Client: The target is an X8 domain-containing protein from Liliopsida: MASHAGRLLLLLALAAALAGRSEGAWCVCRPDLPDATLQRTLDYACGSAADCKPIQRNAACFAPDTVKAHCSYAVNSYYQRSGQNPLACVFSSTAVISSTDPSTNGCKYPATPRIVEH

The starting nanobody, numbered sequentially like the target, is: QVQLQESGGGLVQAGGSLRLSCAASGSSSSTPVEGWYRQAPGKQRELLASIFGNGNTPYADSVKDRFTISRDNAKNTVYLQINSLKPEDTAVYYCNSITGSRGREAHRYWGQGTQVTVSS

Co-folded model of the target and the binder:
Amino acid sequence: MASHAGRLLLLLALAAALAGRSEGAWCVCRPDLPDATLQRTLDYACGSAADCKPIQRNAACFAPDTVKAHCSYAVNSYYQRSGQNPLACVFSSTAVISSTDPSTNGCKYPATPRIVEH
Amino acid sequence: QVQLQESGGGLVQAGGSLRLSCAASGSSSSTPVEGWYRQAPGKQRELLASIFGNGNTPYADSVKDRFTISRDNAKNTVYLQINSLKPEDTAVYYCNSITGSRGREAHRYWGQGTQVTVSS
Repeated sequence: MASHAGRLLLLLALAAALAGRSEGAWCVCRPDLPDATLQRTLDYACGSAADCKPIQRNAACFAPDTVKAHCSYAVNSYYQRSGQNPLACVFSSTAVISSTDPSTNGCKYPATPRIVEH
Repeated sequence: QVQLQESGGGLVQAGGSLRLSCAASGSSSSTPVEGWYRQAPGKQRELLASIFGNGNTPYADSVKDRFTISRDNAKNTVYLQINSLKPEDTAVYYCNSITGSRGREAHRYWGQGTQVTVSS
């Protein structure tokens, strides 16, 4: 495909492939669920692959001190540390993938963990 | 270093079953997240199932009622039981391991793949 139309189609295909790579994707807890449900998800993530030190008292992501906010931080940490595995954001239907950066002033969510390929 | 070796693929009739194995060798200081993927010719690699350190095993919708992932920690081996196979399940099946880290770094390993061919 050496025509201008062929080159345009290739560029569009490359752009679609990049857009589909989930770059900058985050995992966040559903805000419409009860705190008790989200607490279980939060505890699961923190007891497994998440790094939950940032949501401890006196840490950068402790505020706001709500289950919803802490749940979102924890599931995202879990998701990024799992290499953005699409199945790492299921949490029994309590979490969803977001293309919007959930970071707030003072609390930075991980977005692109360093992954060493072997 | 971690090395992964898949086995258990082969030719099977539609409706049949296979048990795929992913034996890990080497060492890791953390509990890995392991998964099974497949890739058919000309298609994108597709994540099928994962098994997490706490035993949670999510599945892709396309396979959730037919495939079962499991782990034998004593043998350091992850299995994928694939039942009710259809011709569209024909693919190279890969296992993958991501060793989580307390820091900002994770290490991803892949096996060489095992061919599954489902005849009608």

Consultant: Every structure, gain, loss and neutral result here is a computational estimate rather than a measurement.

Client: The first trial is F52T/N54G, in the binder's CDR2. What consequence does it have for binding?

Consultant: The parent has no reliable pose, so the old residues have no known partners. Predicted binding is essentially unchanged. T52 only grazes target Y78 and A88, and G54 brushes target S48, probably too lightly to anchor the loop. The parent stays.

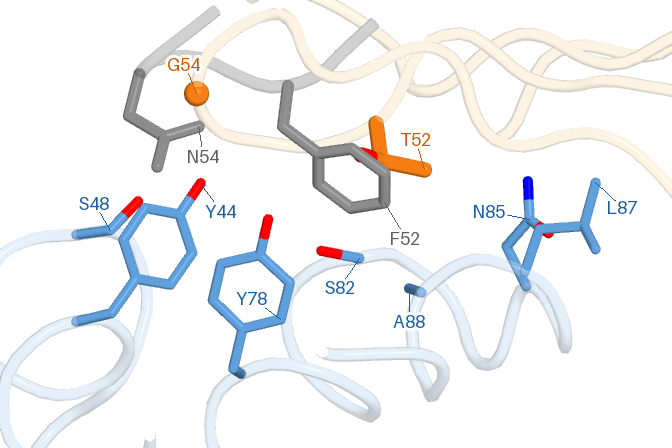
F52T/N54G near target Y44, S48, Y78 and L87, with old side chains gray, new ones orange and target residues blue. Dashes in these pictures mark polar contacts in a single prediction; only those that persist from model to model count as bonds in the text.

Client: Does G103Y/H107F, in CDR3, cost us anything?

Consultant: Again, the old contacts are unknown. Yes, the prediction is weaker binding. Aromatic rings offer surface to bury, but this variant finds no dependable pose either, so contacts cannot explain the loss. Both edits are dropped.

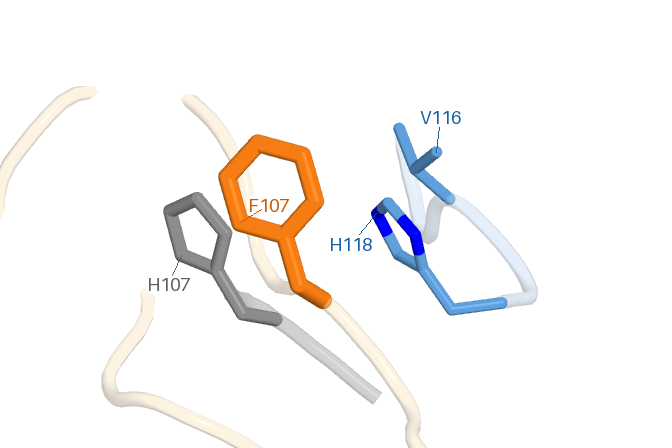
H107F near target V116 and H118, with the old binder laid onto the new pose.

Client: Would P58V/S101N help or hurt?

Consultant: P58 in CDR2 and S101 in CDR3 have no established partners yet. Neither, really, by the prediction. V58 rests against target S48 and A49, while N101 finds no lasting contact. That small patch seems insufficient to matter, and we keep the parent.

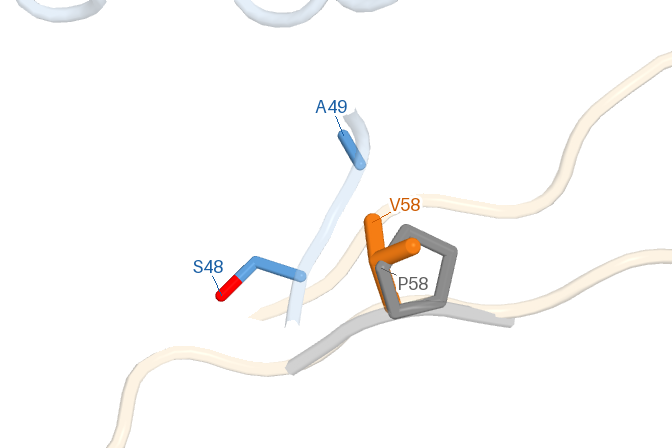
P58V beside target S48 and A49, with the old binder superimposed on the new pose.

Client: Gain, loss or no change from P32M/A106S?

Consultant: These sit in CDR1 and CDR3 of a parent that still lacks a settled pose. A predicted gain. M32 packs against R81 in a target helix, and the S106 backbone hydrogen-bonds to the backbone of target R114 and V116. Methionine's reach and this strand-like pairing plausibly give the binder a footing, though the trial cannot divide the credit. This becomes the parent.

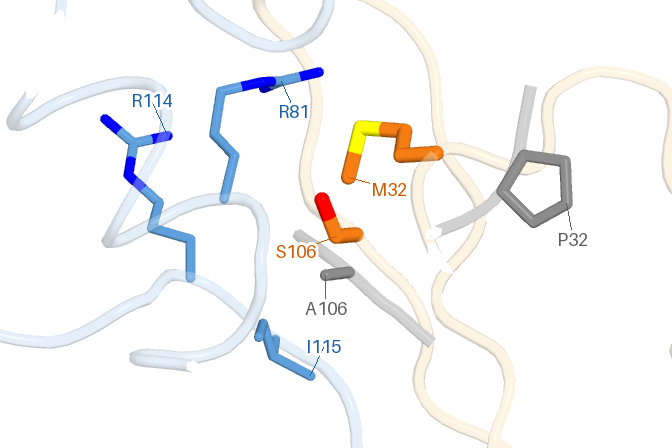
P32M/A106S with target R81, R114 and I115.

Client: Does R108W make a better or a worse binder?

Consultant: R108, in CDR3, forms a salt bridge with target E117, hydrogen-bonds to the target G83 backbone, packs on target I115 and E117, and pairs backbones with target V116 and H118. The edit makes a worse binder in the model. Tryptophan keeps the packing and pairing, but loses the salt bridge and the G83 bond, and the pose shifts. Contacts gained elsewhere apparently cannot replace arginine's charge and hydrogen bonding. R108 stays.

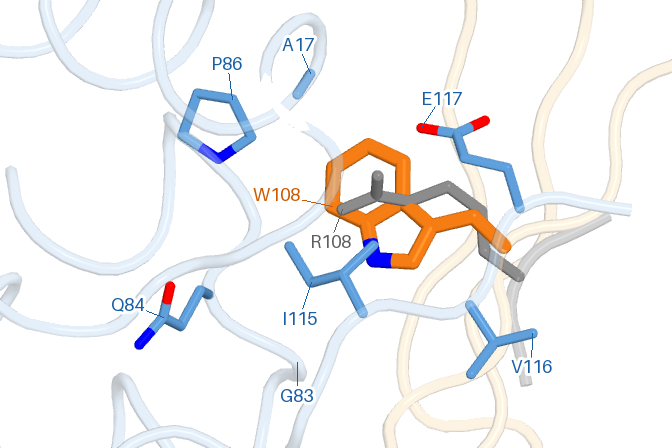
R108W near target G83, I115, V116 and E117, with the old binder laid onto the new pose.

Client: What does I98W do to binding?

Consultant: I98, in CDR3, lies against target S82. Binding is predicted to weaken, and the variant has no trustworthy pose. The much larger ring may not fit beside that target helix, though without a pose this is conjecture. We keep I98.

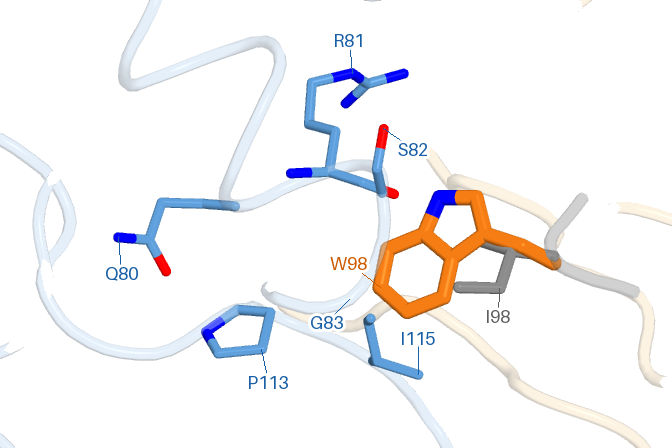
I98W near target R81, S82 and G83, with the variant laid onto the parent's pose.

Client: Is there a cost to S50N/S101G?

Consultant: Binder S50, in CDR2, hydrogen-bonds to target N85, and binder S101 makes a backbone hydrogen bond with target R81. Yes, modelled binding falls, and the pose becomes uncertain. Asparagine may be too long to reproduce serine's bond, or glycine may loosen CDR3; either edit could be responsible. Neither is kept.

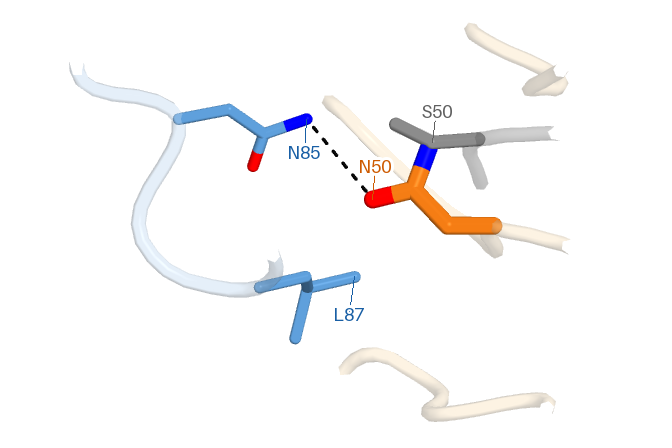
S50N beside target N85 and L87.

Client: Would G100L help or hurt the interaction?

Consultant: G100, in CDR3, only skims target R81. The edit is predicted to help greatly. L100 packs on target A49, and binder M32 gains packing on target Y78 and S82. Leucine likely fills space that glycine left empty and helps seat the methionine. That seems to outweigh the contacts lost by binder I98, S101 and R102. This is the new parent.

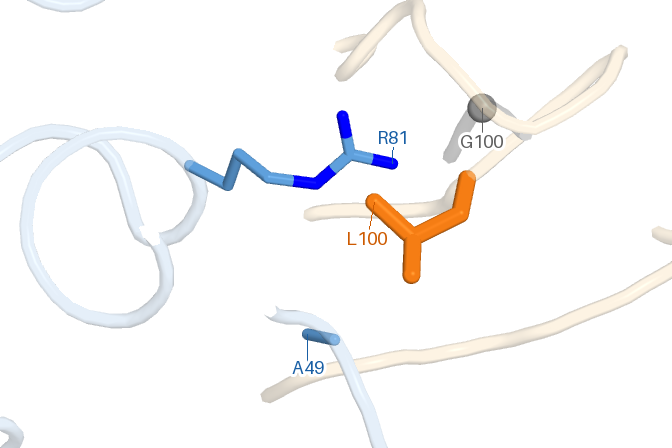
G100L with target A49 and R81.

Client: Is L100I/Y109M a gain, a loss or no change?

Consultant: Within CDR3, L100 packs on target A49 and Y109 on target H118. A large predicted loss, with no reliable pose left. Isoleucine branches closer to the backbone than leucine, and methionine lacks tyrosine's flat ring. Either could spoil the fit, so both are set aside.

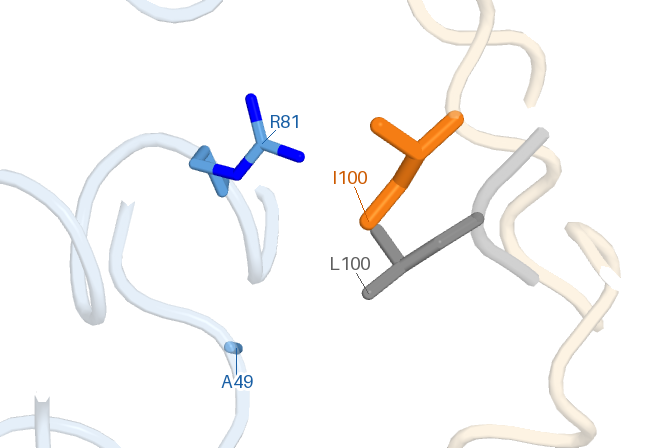
L100I near target A49 and R81.

Client: Better or worse with Y109G alone?

Consultant: This removes the ring lying against target H118. A much worse binder, computationally. G109 hardly reaches H118, and binder M32 loses its packing on target A49, Y78 and R81, despite some new contacts elsewhere. The tyrosine may hold CDR3 in a position that supports the wider interface. It stays.

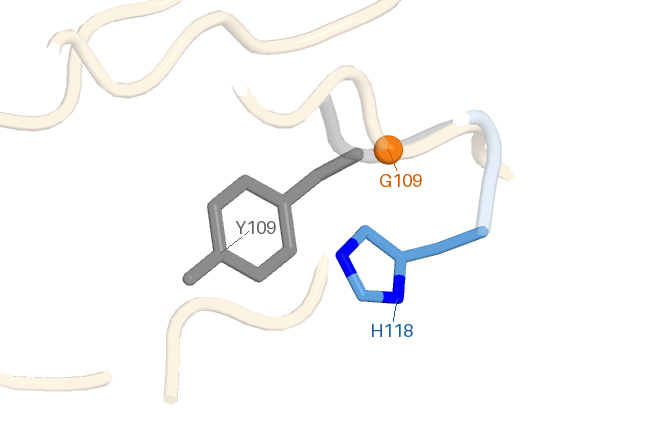
Y109G beside target H118, with the old binder superimposed on the new pose.

Client: What follows from N54G/S106T?

Consultant: Binder N54 packs on target Y44 and hydrogen-bonds to it. Binder S106 bonds to the target R81 backbone and pairs backbones with target V116. Predicted binding becomes far weaker, and no clear pose survives. Glycine removes the side chain that meets Y44, while threonine's extra methyl may crowd a tight site. Their effects cannot be separated here, and the parent stands.

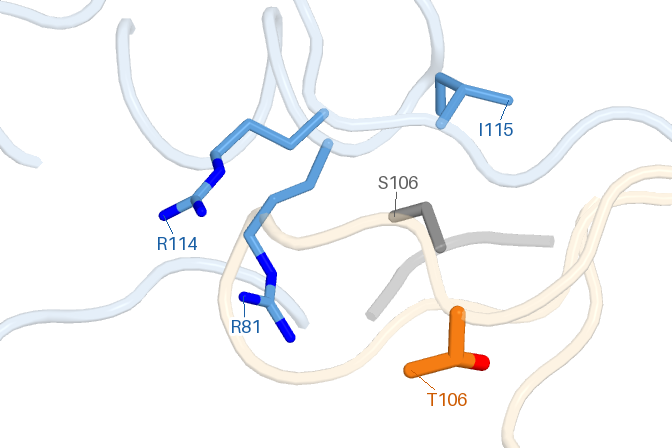
S106T near target R81, R114 and I115, with the variant laid onto the parent's pose.

Client: Does M32P, restoring the starting residue, cost anything?

Consultant: Binder M32 now nestles among target A49, Y78, R81 and S82. Yes, a great deal of predicted binding is lost. Proline makes no persistent contact, and binder F52 and L100 lose their packing on target L87 and A49, respectively, although CDR2 finds other contacts. This isolates the methionine's value in the current parent: its long, flexible side chain probably reaches a patch that proline cannot. We retain M32.

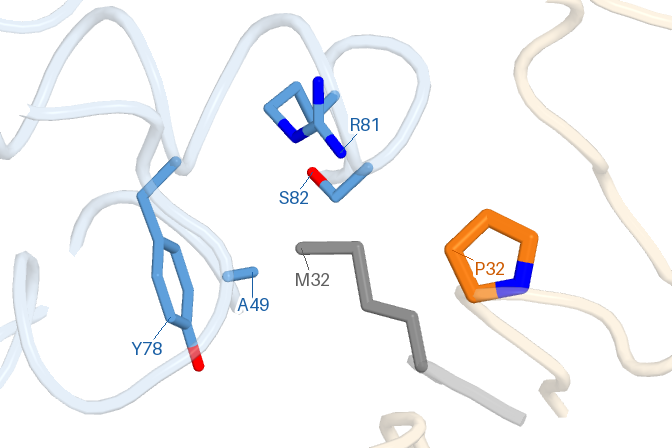
M32P among target A49, Y78, R81 and S82.

Client: Would R104Y help or hurt?

Consultant: R104, in CDR3, makes a backbone hydrogen bond with target R81 and sits near the similarly positive target K53. Neither; the prediction is about level. Y104 packs on target D51 and K53 and hydrogen-bonds to K53. Removing a charge repulsion looks attractive, but the R81 bond goes too, and the contacts do not clearly explain the lack of benefit. The parent keeps R104.

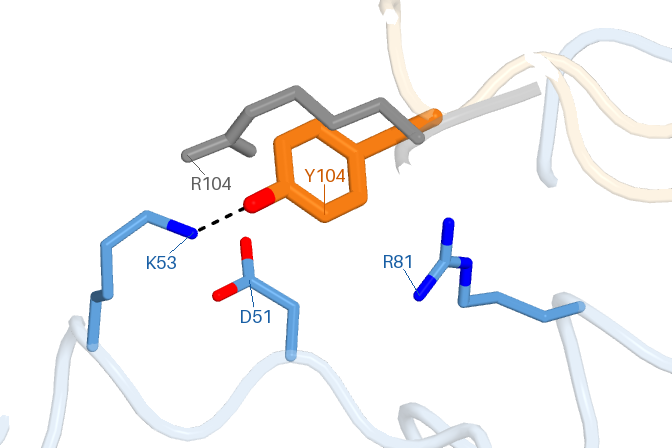
R104Y with target D51, K53 and R81.

Client: Gain, loss or no change from Y109N?

Consultant: The parent's Y109 still leans on target H118. A predicted loss. N109 makes only glancing contact, and binder Q1 moving against H118 does not make up for it. As with glycine, the likely problem is the missing broad aromatic face. Y109 is kept.

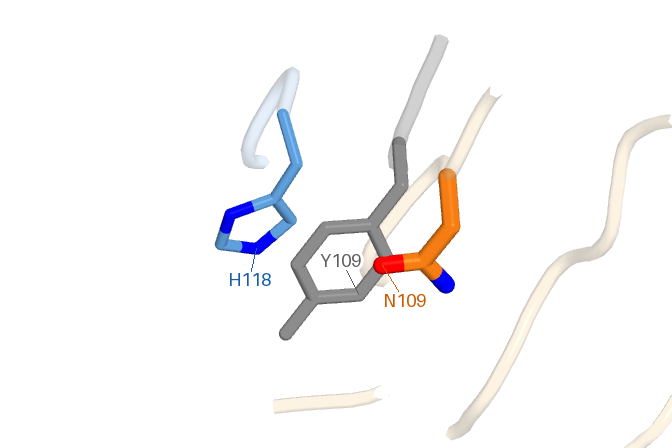
Y109N beside target H118.

Client: Does L100R leave us with a better or a worse binder?

Consultant: Leucine here supplies the packing on target A49. A far worse one, in the model. R100 instead lies along target R81 and hydrogen-bonds to its backbone, while binder M32 loses hold of target A49, Y78 and R81. A long, charged side chain seems to disrupt the nonpolar cluster that leucine supports, so new contacts need not mean improvement. L100 remains.

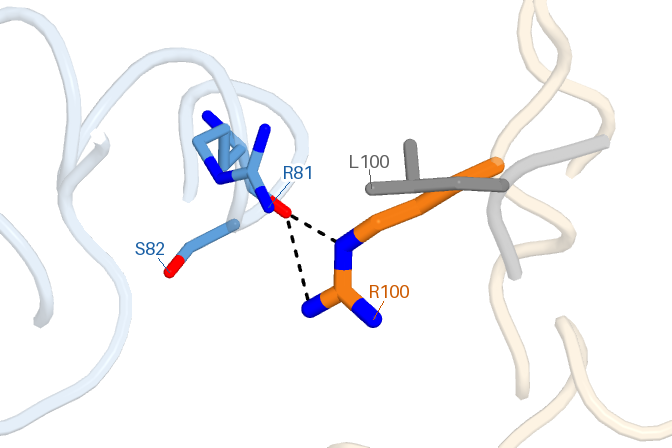
L100R near target R81 and S82, with the old binder laid onto the new pose.

Client: What consequence does V33Y have?

Consultant: V33, in CDR1, makes only faint contact with target N85. Binding is predicted to strengthen. Y33 packs on target S82 and N85, and hydrogen-bonds to N85 and the S82 backbone. Binder S50 also gains packing on target L87. Tyrosine probably spans a gap that valine could not, with a hydroxyl suited to this polar patch. It is carried forward.

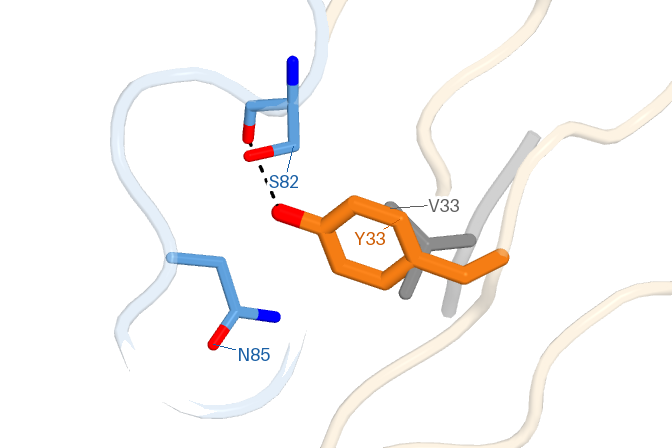
V33Y with target S82 and N85.

Client: Does S106I cost us anything?

Consultant: Binder S106 hydrogen-bonds to the target R81 backbone and pairs backbones with target V116. Yes, predicted binding drops sharply. Isoleucine preserves the pairing and packs on target R81 and I115, but cannot make serine's side-chain bond. Binder Y33 also loses its bond to target N85, and binder S50 and L100 lose their packing. Consistent with the threonine variant, this site seems to suit a small polar residue. The edit is dropped.

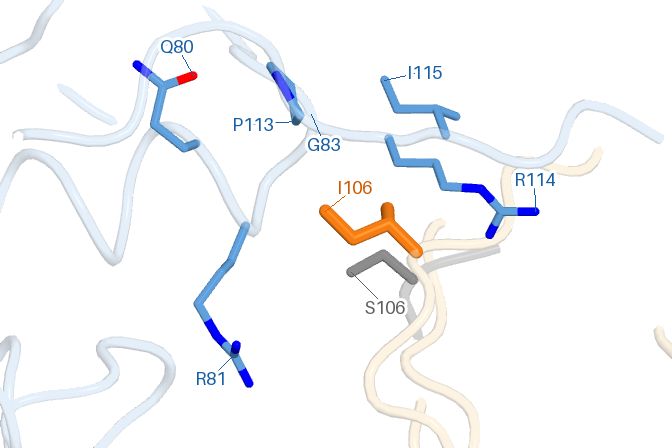
S106I near target R81, G83 and I115, with the old binder superimposed on the new pose.

Client: Which design is best overall?

Consultant: The one carrying P32M/V33Y/G100L/A106S. It has a confidently modelled interface and is predicted to bind far better than the start.

Its sequence is: QVQLQESGGGLVQAGGSLRLSCAASGSSSSTMYEGWYRQAPGKQRELLASIFGNGNTPYADSVKDRFTISRDNAKNTVYLQINSLKPEDTAVYYCNSITLSRGRESHRYWGQGTQVTVSS

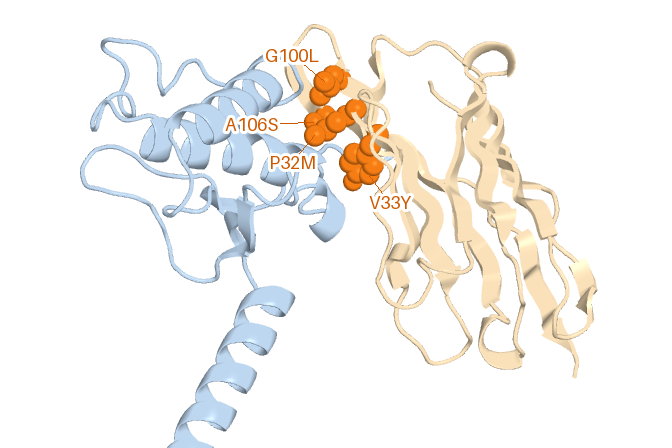
The final complex, with the target pale blue, the binder pale orange and side chains that differ from the start as orange spheres.

Client: So what does this target want from a binder?

Consultant: The predictions favor nonpolar packing around target A49, Y78, R81 and S82, supplied by methionine at binder position 32 and supported by leucine at 100. Beside them, tyrosine at 33 offers both packing and hydrogen bonds to target S82 and N85.

They also favor a CDR3 that pairs backbones with the target's tail, V116 to H118. That stretch does best with a small serine at 106 bonding to the target R81 backbone, a positive arginine at 108 facing target E117, and an aromatic tyrosine at 109 against target H118, which binder H107 also contacts.

Binder L47, S50, F52 and P58 gather around target L87, and binder N54 meets target Y44, though none was tested alone. Binder position 104 accepts arginine or tyrosine.

The predictions argue against proline at 32, tryptophan at 98 or 108, glycine or arginine at 100, branched bulk at 106, and giving up the ring at 109. Above all, they favor side chains that add contact while leaving the packing around binder M32 and L100 intact.